The target is 3-oxoadipate enol-lactonase from Alphaproteobacteria. The site is a mostly helical surface where nonpolar and charged side chains mix, and the binder is a 122-residue nanobody.

Target sequence: MPIATASDGCPINYQVEGPASAPALMLCNSLGTNLHMWDEQATLWSQHFRLIRYDRRGHGQSGAPKGPYTMDMLGRDALAVADAAGARTFNWCGLSMGGMVGQWMGANARDRVQRLVLSNTHYYYDDKQPWNDRIKFARDNGLAKLSGPQMERWFTAAFRERSPQAVNKIVEMFVATKLDGFLGCCEAVRDMDFRASTPTITAPAMVIVGSKDPATLPEYGEAIHKMIKGSKITSFEAAHLSNVEQPKPYGEAVLNFLTEK

Starting nanobody: QVQLAESGGGLVQAGGSLRLSCAASGRTSKIYDMGWFRQAPGKERDFVAGIIFVINRTYYADSVKGRFTITRDNYKNTLYLQMDSLKPEDTAVYYCKGDSVDPDSYRLYEVWGQGTLVTVSS

Modelled complex:
Amino acid sequence: MPIATASDGCPINYQVEGPASAPALMLCNSLGTNLHMWDEQATLWSQHFRLIRYDRRGHGQSGAPKGPYTMDMLGRDALAVADAAGARTFNWCGLSMGGMVGQWMGANARDRVQRLVLSNTHYYYDDKQPWNDRIKFARDNGLAKLSGPQMERWFTAAFRERSPQAVNKIVEMFVATKLDGFLGCCEAVRDMDFRASTPTITAPAMVIVGSKDPATLPEYGEAIHKMIKGSKITSFEAAHLSNVEQPKPYGEAVLNFLTEK
Amino acid sequence: QVQLAESGGGLVQAGGSLRLSCAASGRTSKIYDMGWFRQAPGKERDFVAGIIFVINRTYYADSVKGRFTITRDNYKNTLYLQMDSLKPEDTAVYYCKGDSVDPDSYRLYEVWGQGTLVTVSS
């Protein structure tokens, strides 16, 4: 697996698949997952794109320096991956934290970003206390103890019952996340404020919400849709990891948006 | 709103076995992991064994690995601790613990049972 080097020397694990001459598509994960979060879409999307997936710092096979992290740092990591992969321009699909990095990309790297998919995400947390509580819980108890409540927020009860193997795959990614990286990312999410910058995004954008998502409410996506003039919004009957819970409709909707004229 | 009740403690000779039970009642759907702790006289409460439900993973203190086995029966909402090859240093009050987490605030609520005494005679 190739390695991109972040500006602070952090090694970032990534992979590239699909036709070398196809338009690039960068995928950016939810907090607490690795690049295999997108496996259910990879076969379809790699038929149409040069598909670039990476492990965020603190995750998967990437380095895990101590935090705090910032969205600026995480956005620059993604640009380092794009550069290492030879993608001067790219489309973006990000879920949750990946949608937050996507908003940073759309506002701060306009000349690099073609089309944006911003999935199951938010732009600003007015009340910091829930994030401070999550940070304290993870620090005091470890990620394994957080995994149960996390899966209840990430998947509907029906999905957890009918597809336990799919849930377990995500659980394994989550508990394998390095604690310092998880905490640093939590700090980046807690402290982000895109209220001024997200309305400046001019790239064509599609917002995705999960109608049953308790982690990033559908109303958060509706607000982002209103902030980004000309954007589209799509909903799936799913919780937070909508791409895992509704893999085919999600994959097709993103493909259609990214290939439309 | 969750209650835990331990049973199965008693007096046993060194080398013997005991099986502890912890029955959970009430709103058990919000319990994400459970475990066993023990407190010897004059000492702090020490971790013995735990299980995290969603990953079905068990954990053991080094002092009990290979001798103790934690299991769960979801239908009875009961946690078990099979204790084999018991030693006098295993003598303690054994407590069952459940961790309930508010998924909206991430506040931890610990639920403890009343404890059951295990005495291992030499």

Numbering runs sequentially along each chain, not by an antibody scheme, and every residue named from 130 upward is the target's. All structures and effects on binding are computed, not measured. Each variant is built on, and compared with, the best design so far, called the baseline.

## Variant 1

The binder's Tyr32 (CDR1) lies against the target's Gly148, Pro149 and Glu152, hydrogen-bonding to the last. Val101 (CDR3) touches Phe137 and Pro149. Is Y32D with V101I predicted to be affinity-enhancing, affinity-reducing or neutral?

Result: Affinity-enhancing, in the prediction; both changes enter the baseline. Ile101 keeps valine's contacts and adds Lys145, while Asp32 sits near the like-charged Glu152. Extra packing may outweigh that repulsion, but neither change is tested alone.

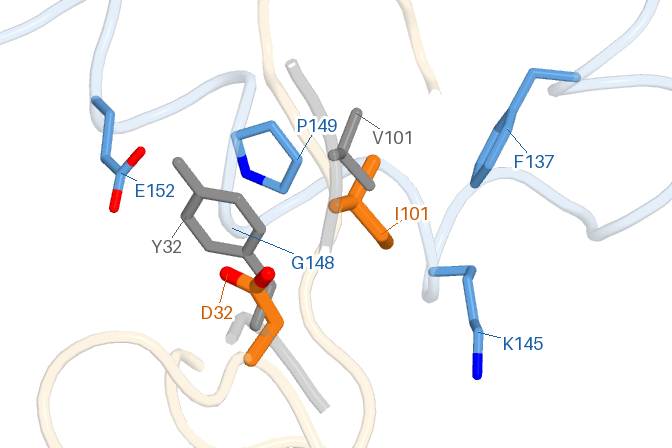
Y32D and V101I near Phe137, Lys145, Pro149 and Glu152, with old side chains gray, new ones orange and target residues blue. The close-ups each come from a single predicted structure, whose polar contacts are dashed; some don't hold up in repeat predictions, and the text doesn't count them.

## Variant 2

The binder's Tyr106 (CDR3) rests on Asp133, Arg134, Phe137 and Leu146 and hydrogen-bonds to Arg134. Might Y106Q be expected to bind more poorly?

Result: Yes, much poorer binding is expected, and the baseline stands. No reliable complex emerges. Polar glutamine probably cannot replace the ring's nonpolar packing.

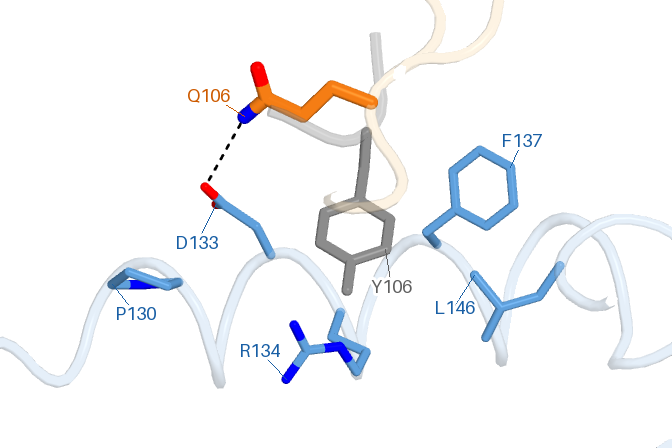
Y106Q beside Asp133, Arg134, Phe137 and Leu146.

## Variant 3

The binder's Leu108 (CDR3) leans on Lys145. If L108I were made, would it lose grip on the target?

Result: No, its predicted grip tightens, and L108I joins the baseline. Ile108 contacts Phe137 instead, and the aromatic ring is probably a better partner for its branched hydrocarbon. Elsewhere, the binder's Pro103 gains contact with Glu152, and its Arg57 loses a salt bridge to Glu172.

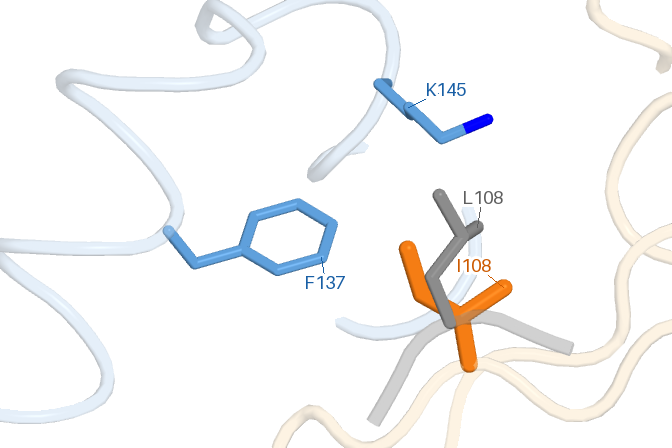
L108I with Phe137 and Lys145.

## Variant 4

The binder's Phe53 (CDR2) has no consistent contact with the target. Should I expect F53L to leave binding intact, or change it?

Result: Change it, for the worse, in the model, so Phe53 stays. Leu53 makes no lasting contact either. The Arg57–Glu172 salt bridge returns and Pro103 loses Glu152. Direct contacts do not explain the decline; the ring may support the loop's shape.

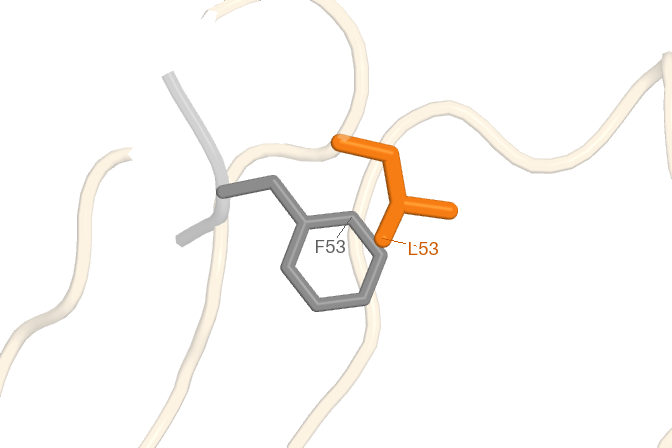
F53L, with no target residue close enough to draw.

## Variant 5

The binder's Tyr106 sits against Asp133, Arg134, Phe137 and Leu146. Weaker or stronger: the binder with Y106E?

Result: Much weaker, as predicted, with no dependable binding pose; the change is dropped. Glutamate likely fits poorly because it puts a charge beside nonpolar Phe137 and Leu146 and near acidic Asp133.

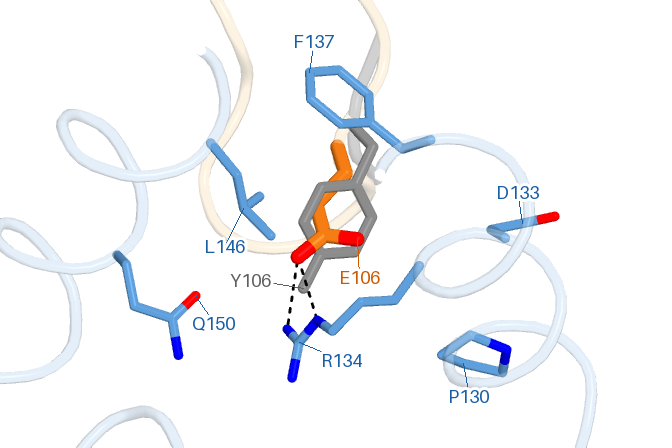
Y106E among Asp133, Arg134, Phe137 and Leu146.

## Variant 6

The binder's Lys30 (CDR1) lies against Glu152 and forms a salt bridge with it, while Arg57 (CDR2) grazes Val175. Predict the outcome of K30Y with R57I on complex formation.

Result: Complex formation is predicted to be strongly disfavoured, and neither change is kept. The model cannot place this variant with confidence. Losing the salt bridge is a plausible cause, but R57I may contribute.

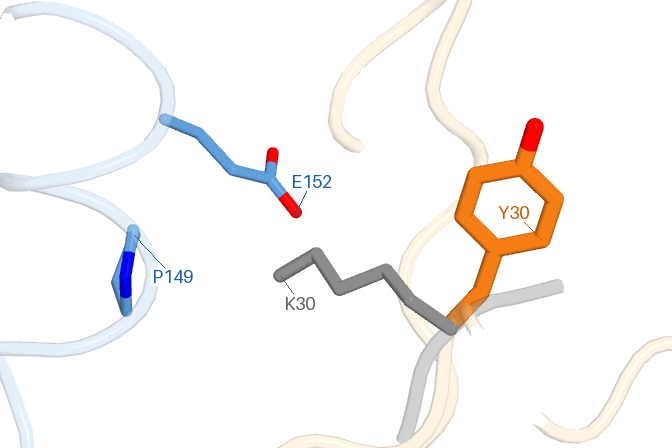
K30Y near Pro149 and Glu152, with the variant overlaid on the baseline's pose.

## Variant 7

In the binder's CDR2, Ile52 contacts Ala144 and Lys145, and Tyr59 brushes Ala144. Classify I52L with Y59E as affinity-enhancing, affinity-reducing or neutral.

Result: Roughly neutral in the computation, so the baseline is unchanged. Leu52 keeps only Ala144, Glu59 has no persistent contact, and the binder's Val54 loses Ser147. These contacts appear to contribute little, unless the changes offset each other.

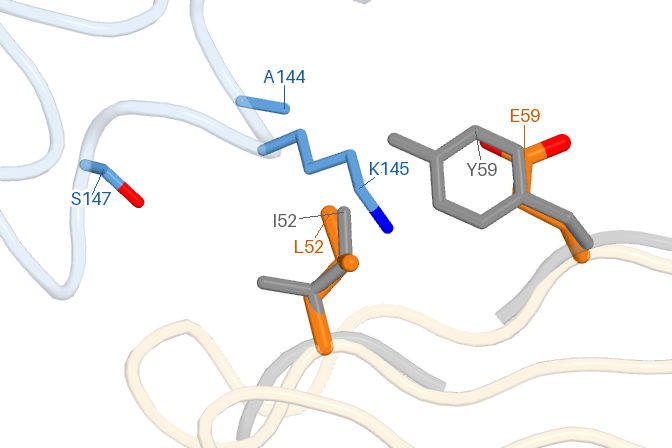
I52L and Y59E near Ala144, Lys145 and Ser147.

## Variant 8

The binder's Ile101 meets Phe137, Lys145 and Pro149, and Ile108 also touches Phe137. Might I101F with I108M be expected to bind more poorly?

Result: Yes, far poorer binding is expected, and both isoleucines stay. No trustworthy pose is found. The replacements are still nonpolar, so shape is the likely problem, whether the ring's bulk, methionine's length or both.

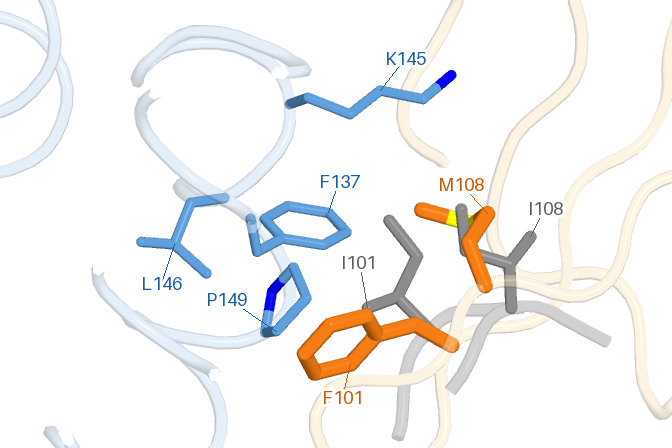
I101F and I108M around Phe137, Lys145, Leu146 and Pro149.

## Variant 9

The binder's Val54 (CDR2) rests on Ser147 and Gly148, while Ser105 (CDR3) has no stable contact. Would V54L with S105T loosen the grip on the target?

Result: No, the modelled grip tightens, and both changes are carried forward. Leu54 keeps Ser147 and reaches Val171, which the binder's Ile55 stops touching. Thr105 just skims Asp133. Leucine's longer nonpolar reach may help, though the pair's effects cannot be separated.

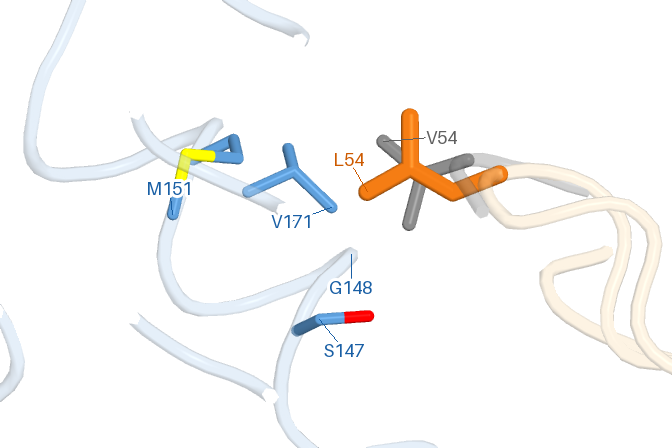
V54L with Ser147, Gly148, Met151 and Val171.

## Variant 10

The binder's Tyr106 still covers Asp133, Arg134, Phe137 and Leu146. Should I expect Y106R to leave binding intact, or change it?

Result: Change it, much for the worse, by prediction; the baseline holds. The complex has no convincing pose. Arginine could pair with Asp133, but it would bring positive charge near Arg134 and Arg153 and probably suits the nonpolar surface poorly.

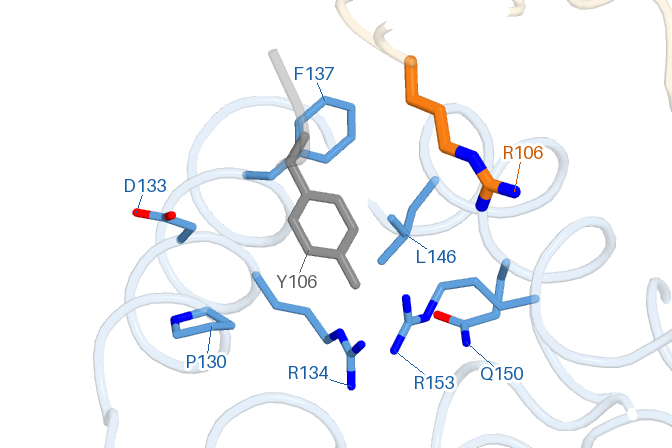
Y106R near Asp133, Arg134, Phe137 and Arg153, with the variant overlaid on the baseline's pose.

## Variant 11

The binder's Tyr109 (CDR3) makes no regular contact with the target. Weaker or stronger: the binder with Y109N?

Result: Neither; predicted binding is about the same, and Tyr109 is retained. Asn109 also stays off the target, which probably explains the tolerance.

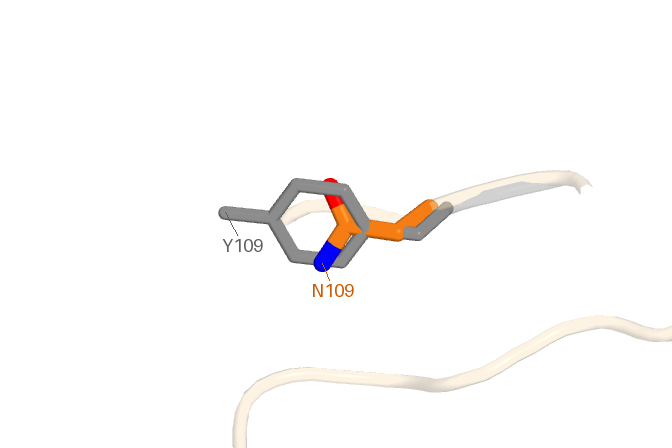
Y109N, with no target residue within drawing range.

## Variant 12

The binder's Asp33 (CDR1) forms a salt bridge with Lys145. Predict the outcome of D33S on complex formation.

Result: Complex formation is predicted to be disfavoured, so Asp33 stays. Ser33 only grazes Lys145. Being short and uncharged, it cannot form the salt bridge, which likely accounts for the loss.

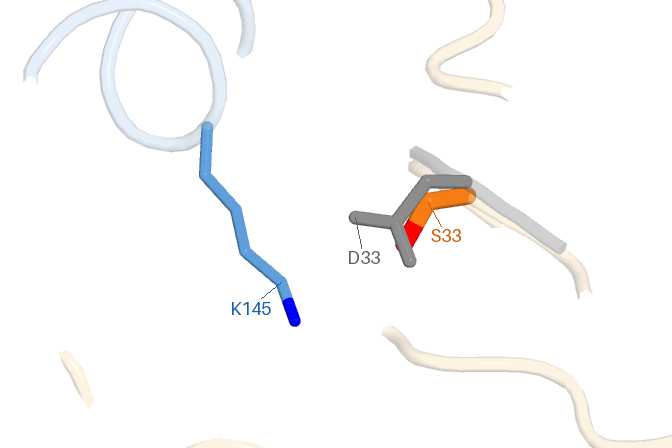
D33S beside Lys145.

## Variant 13

The binder's Tyr59 lightly touches Ala144, and Tyr106 lies on Asp133, Arg134, Phe137 and Leu146. Is Y59F with Y106E affinity-enhancing, affinity-reducing or neutral?

Result: Strongly affinity-reducing, as computed; both changes are discarded. Phe59 settles against Ala144, and the binder's Ile55 regains Val171. Glu106 touches Arg134 and Leu146 and forms salt bridges with Arg134 and Arg153, but loses Asp133 and Phe137. Since Y106E alone also fares badly, those bridges probably cannot repay the lost packing.

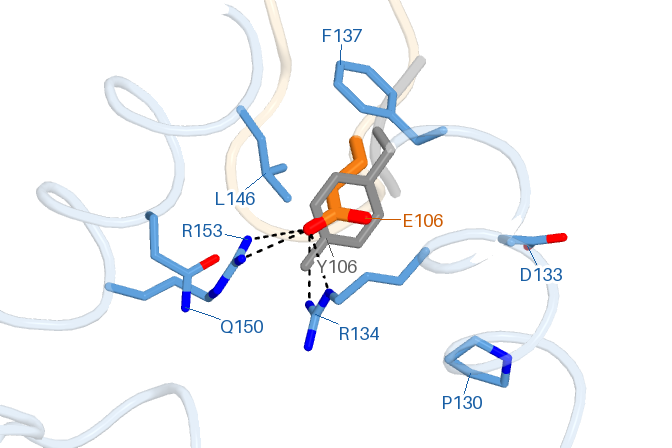
Y106E with Arg134, Phe137, Leu146 and Arg153.

## Variant 14

The binder's Asp32 sits near the like-charged Glu152, and Pro103 (CDR3) nestles against Pro149, Glu152 and Arg153. Might D32V with P103L be expected to bind more poorly?

Result: Yes, far poorer binding is expected, and neither change is adopted. No credible pose results, despite removal of the like charge. Proline may be needed to shape CDR3, but D32V could share the responsibility.

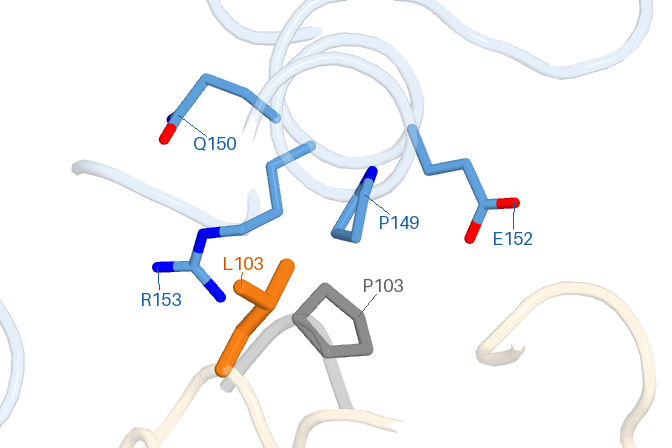
P103L near Pro149, Gln150, Glu152 and Arg153.

## Variant 15

The binder's Asp33 pairs with Lys145, and Ile55 (CDR2) contacts Ala144 and Val175. If D33E with I55V were made, would it lose grip?

Result: No, its predicted grip stays about the same, and the baseline remains. Glu33 preserves the salt bridge, suggesting that charge matters more than length here. The smaller Val55 only brushes Ala144, Ser147, Val171 and Val175.

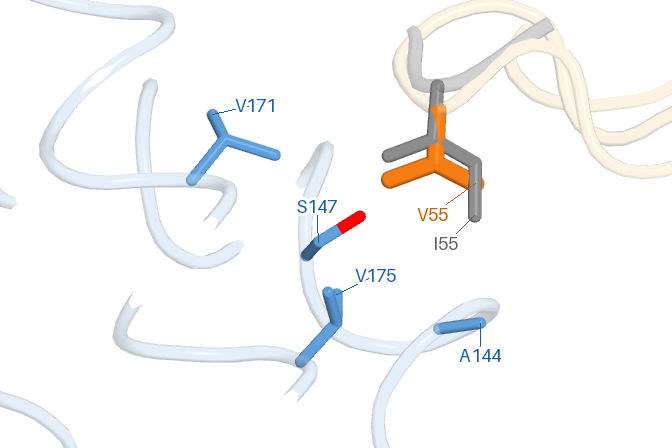
I55V among Ala144, Ser147, Val171 and Val175.

## Variant 16

The binder's Tyr106 hydrogen-bonds to Arg134 and also contacts Asp133, Phe137 and Leu146. Should I expect Y106I to leave binding intact, or change it?

Result: Change it, for the better, in the prediction, and Y106I is kept. Ile106 holds on to Asp133, Arg134 and Phe137 without the hydrogen bond or the Leu146 contact. Set against glutamine, glutamate and arginine, this suggests that the position needs nonpolar packing more than a ring or polar bond.

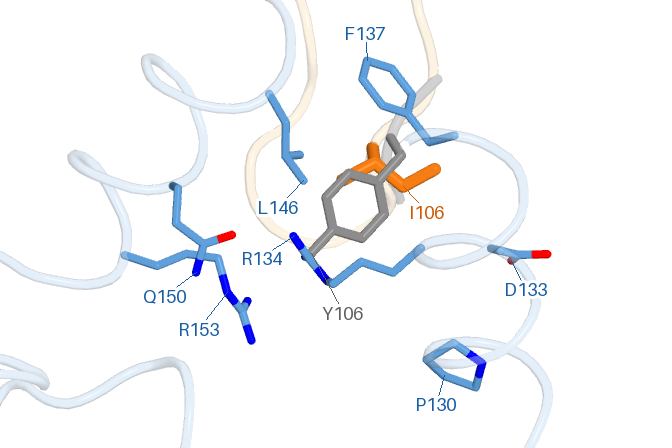
Y106I beside Asp133, Arg134, Phe137 and Leu146.

## The final design

The best design overall carries Y32D, V54L, V101I, S105T, Y106I and L108I. Its interface is modelled with confidence, and it is predicted to bind far better than the starting nanobody.

Final sequence: QVQLAESGGGLVQAGGSLRLSCAASGRTSKIDDMGWFRQAPGKERDFVAGIIFLINRTYYADSVKGRFTITRDNYKNTLYLQMDSLKPEDTAVYYCKGDSIDPDTIRIYEVWGQGTLVTVSS

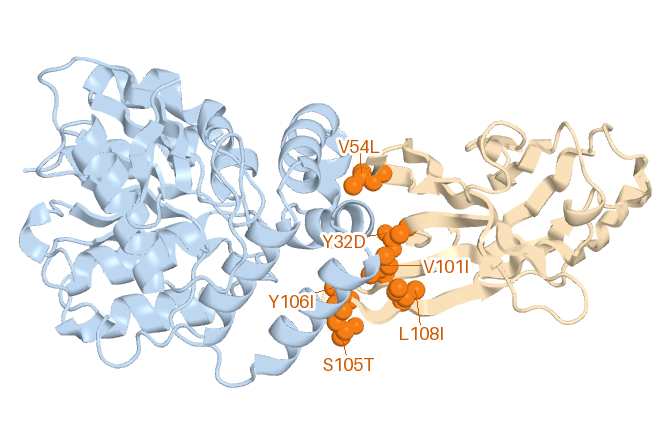
The whole final complex, with the target pale blue, the binder pale orange and side chains that differ from the start as orange spheres.

## What this target wants

The predictions favour branched, nonpolar side chains around the target's Phe137, supplied by the binder's Ile101, Ile106 and Ile108. The last two are each supported by a single change. In CDR2, nonpolar Ile52, Leu54 and Ile55 cover Ala144, Ser147, Val171 and Val175, with some apparent latitude at 52 and 55.

Acidic binder residues complement the target's positive charges: Asp33 and Asp99 pair with Lys145, and Asp104 with Arg153. Position 33 appears to accept either acid. The binder's Pro103 fits against Pro149, Glu152 and Arg153, and its backbone hydrogen-bonds to Arg134.

The predictions argue against glutamine or a charged residue at binder position 106, serine at 33, and leucine at 53, even though that position has no steady target contact. They also disfavour K30Y with R57I, I101F with I108M, and D32V with P103L, although the cost within each pair cannot be assigned to either change.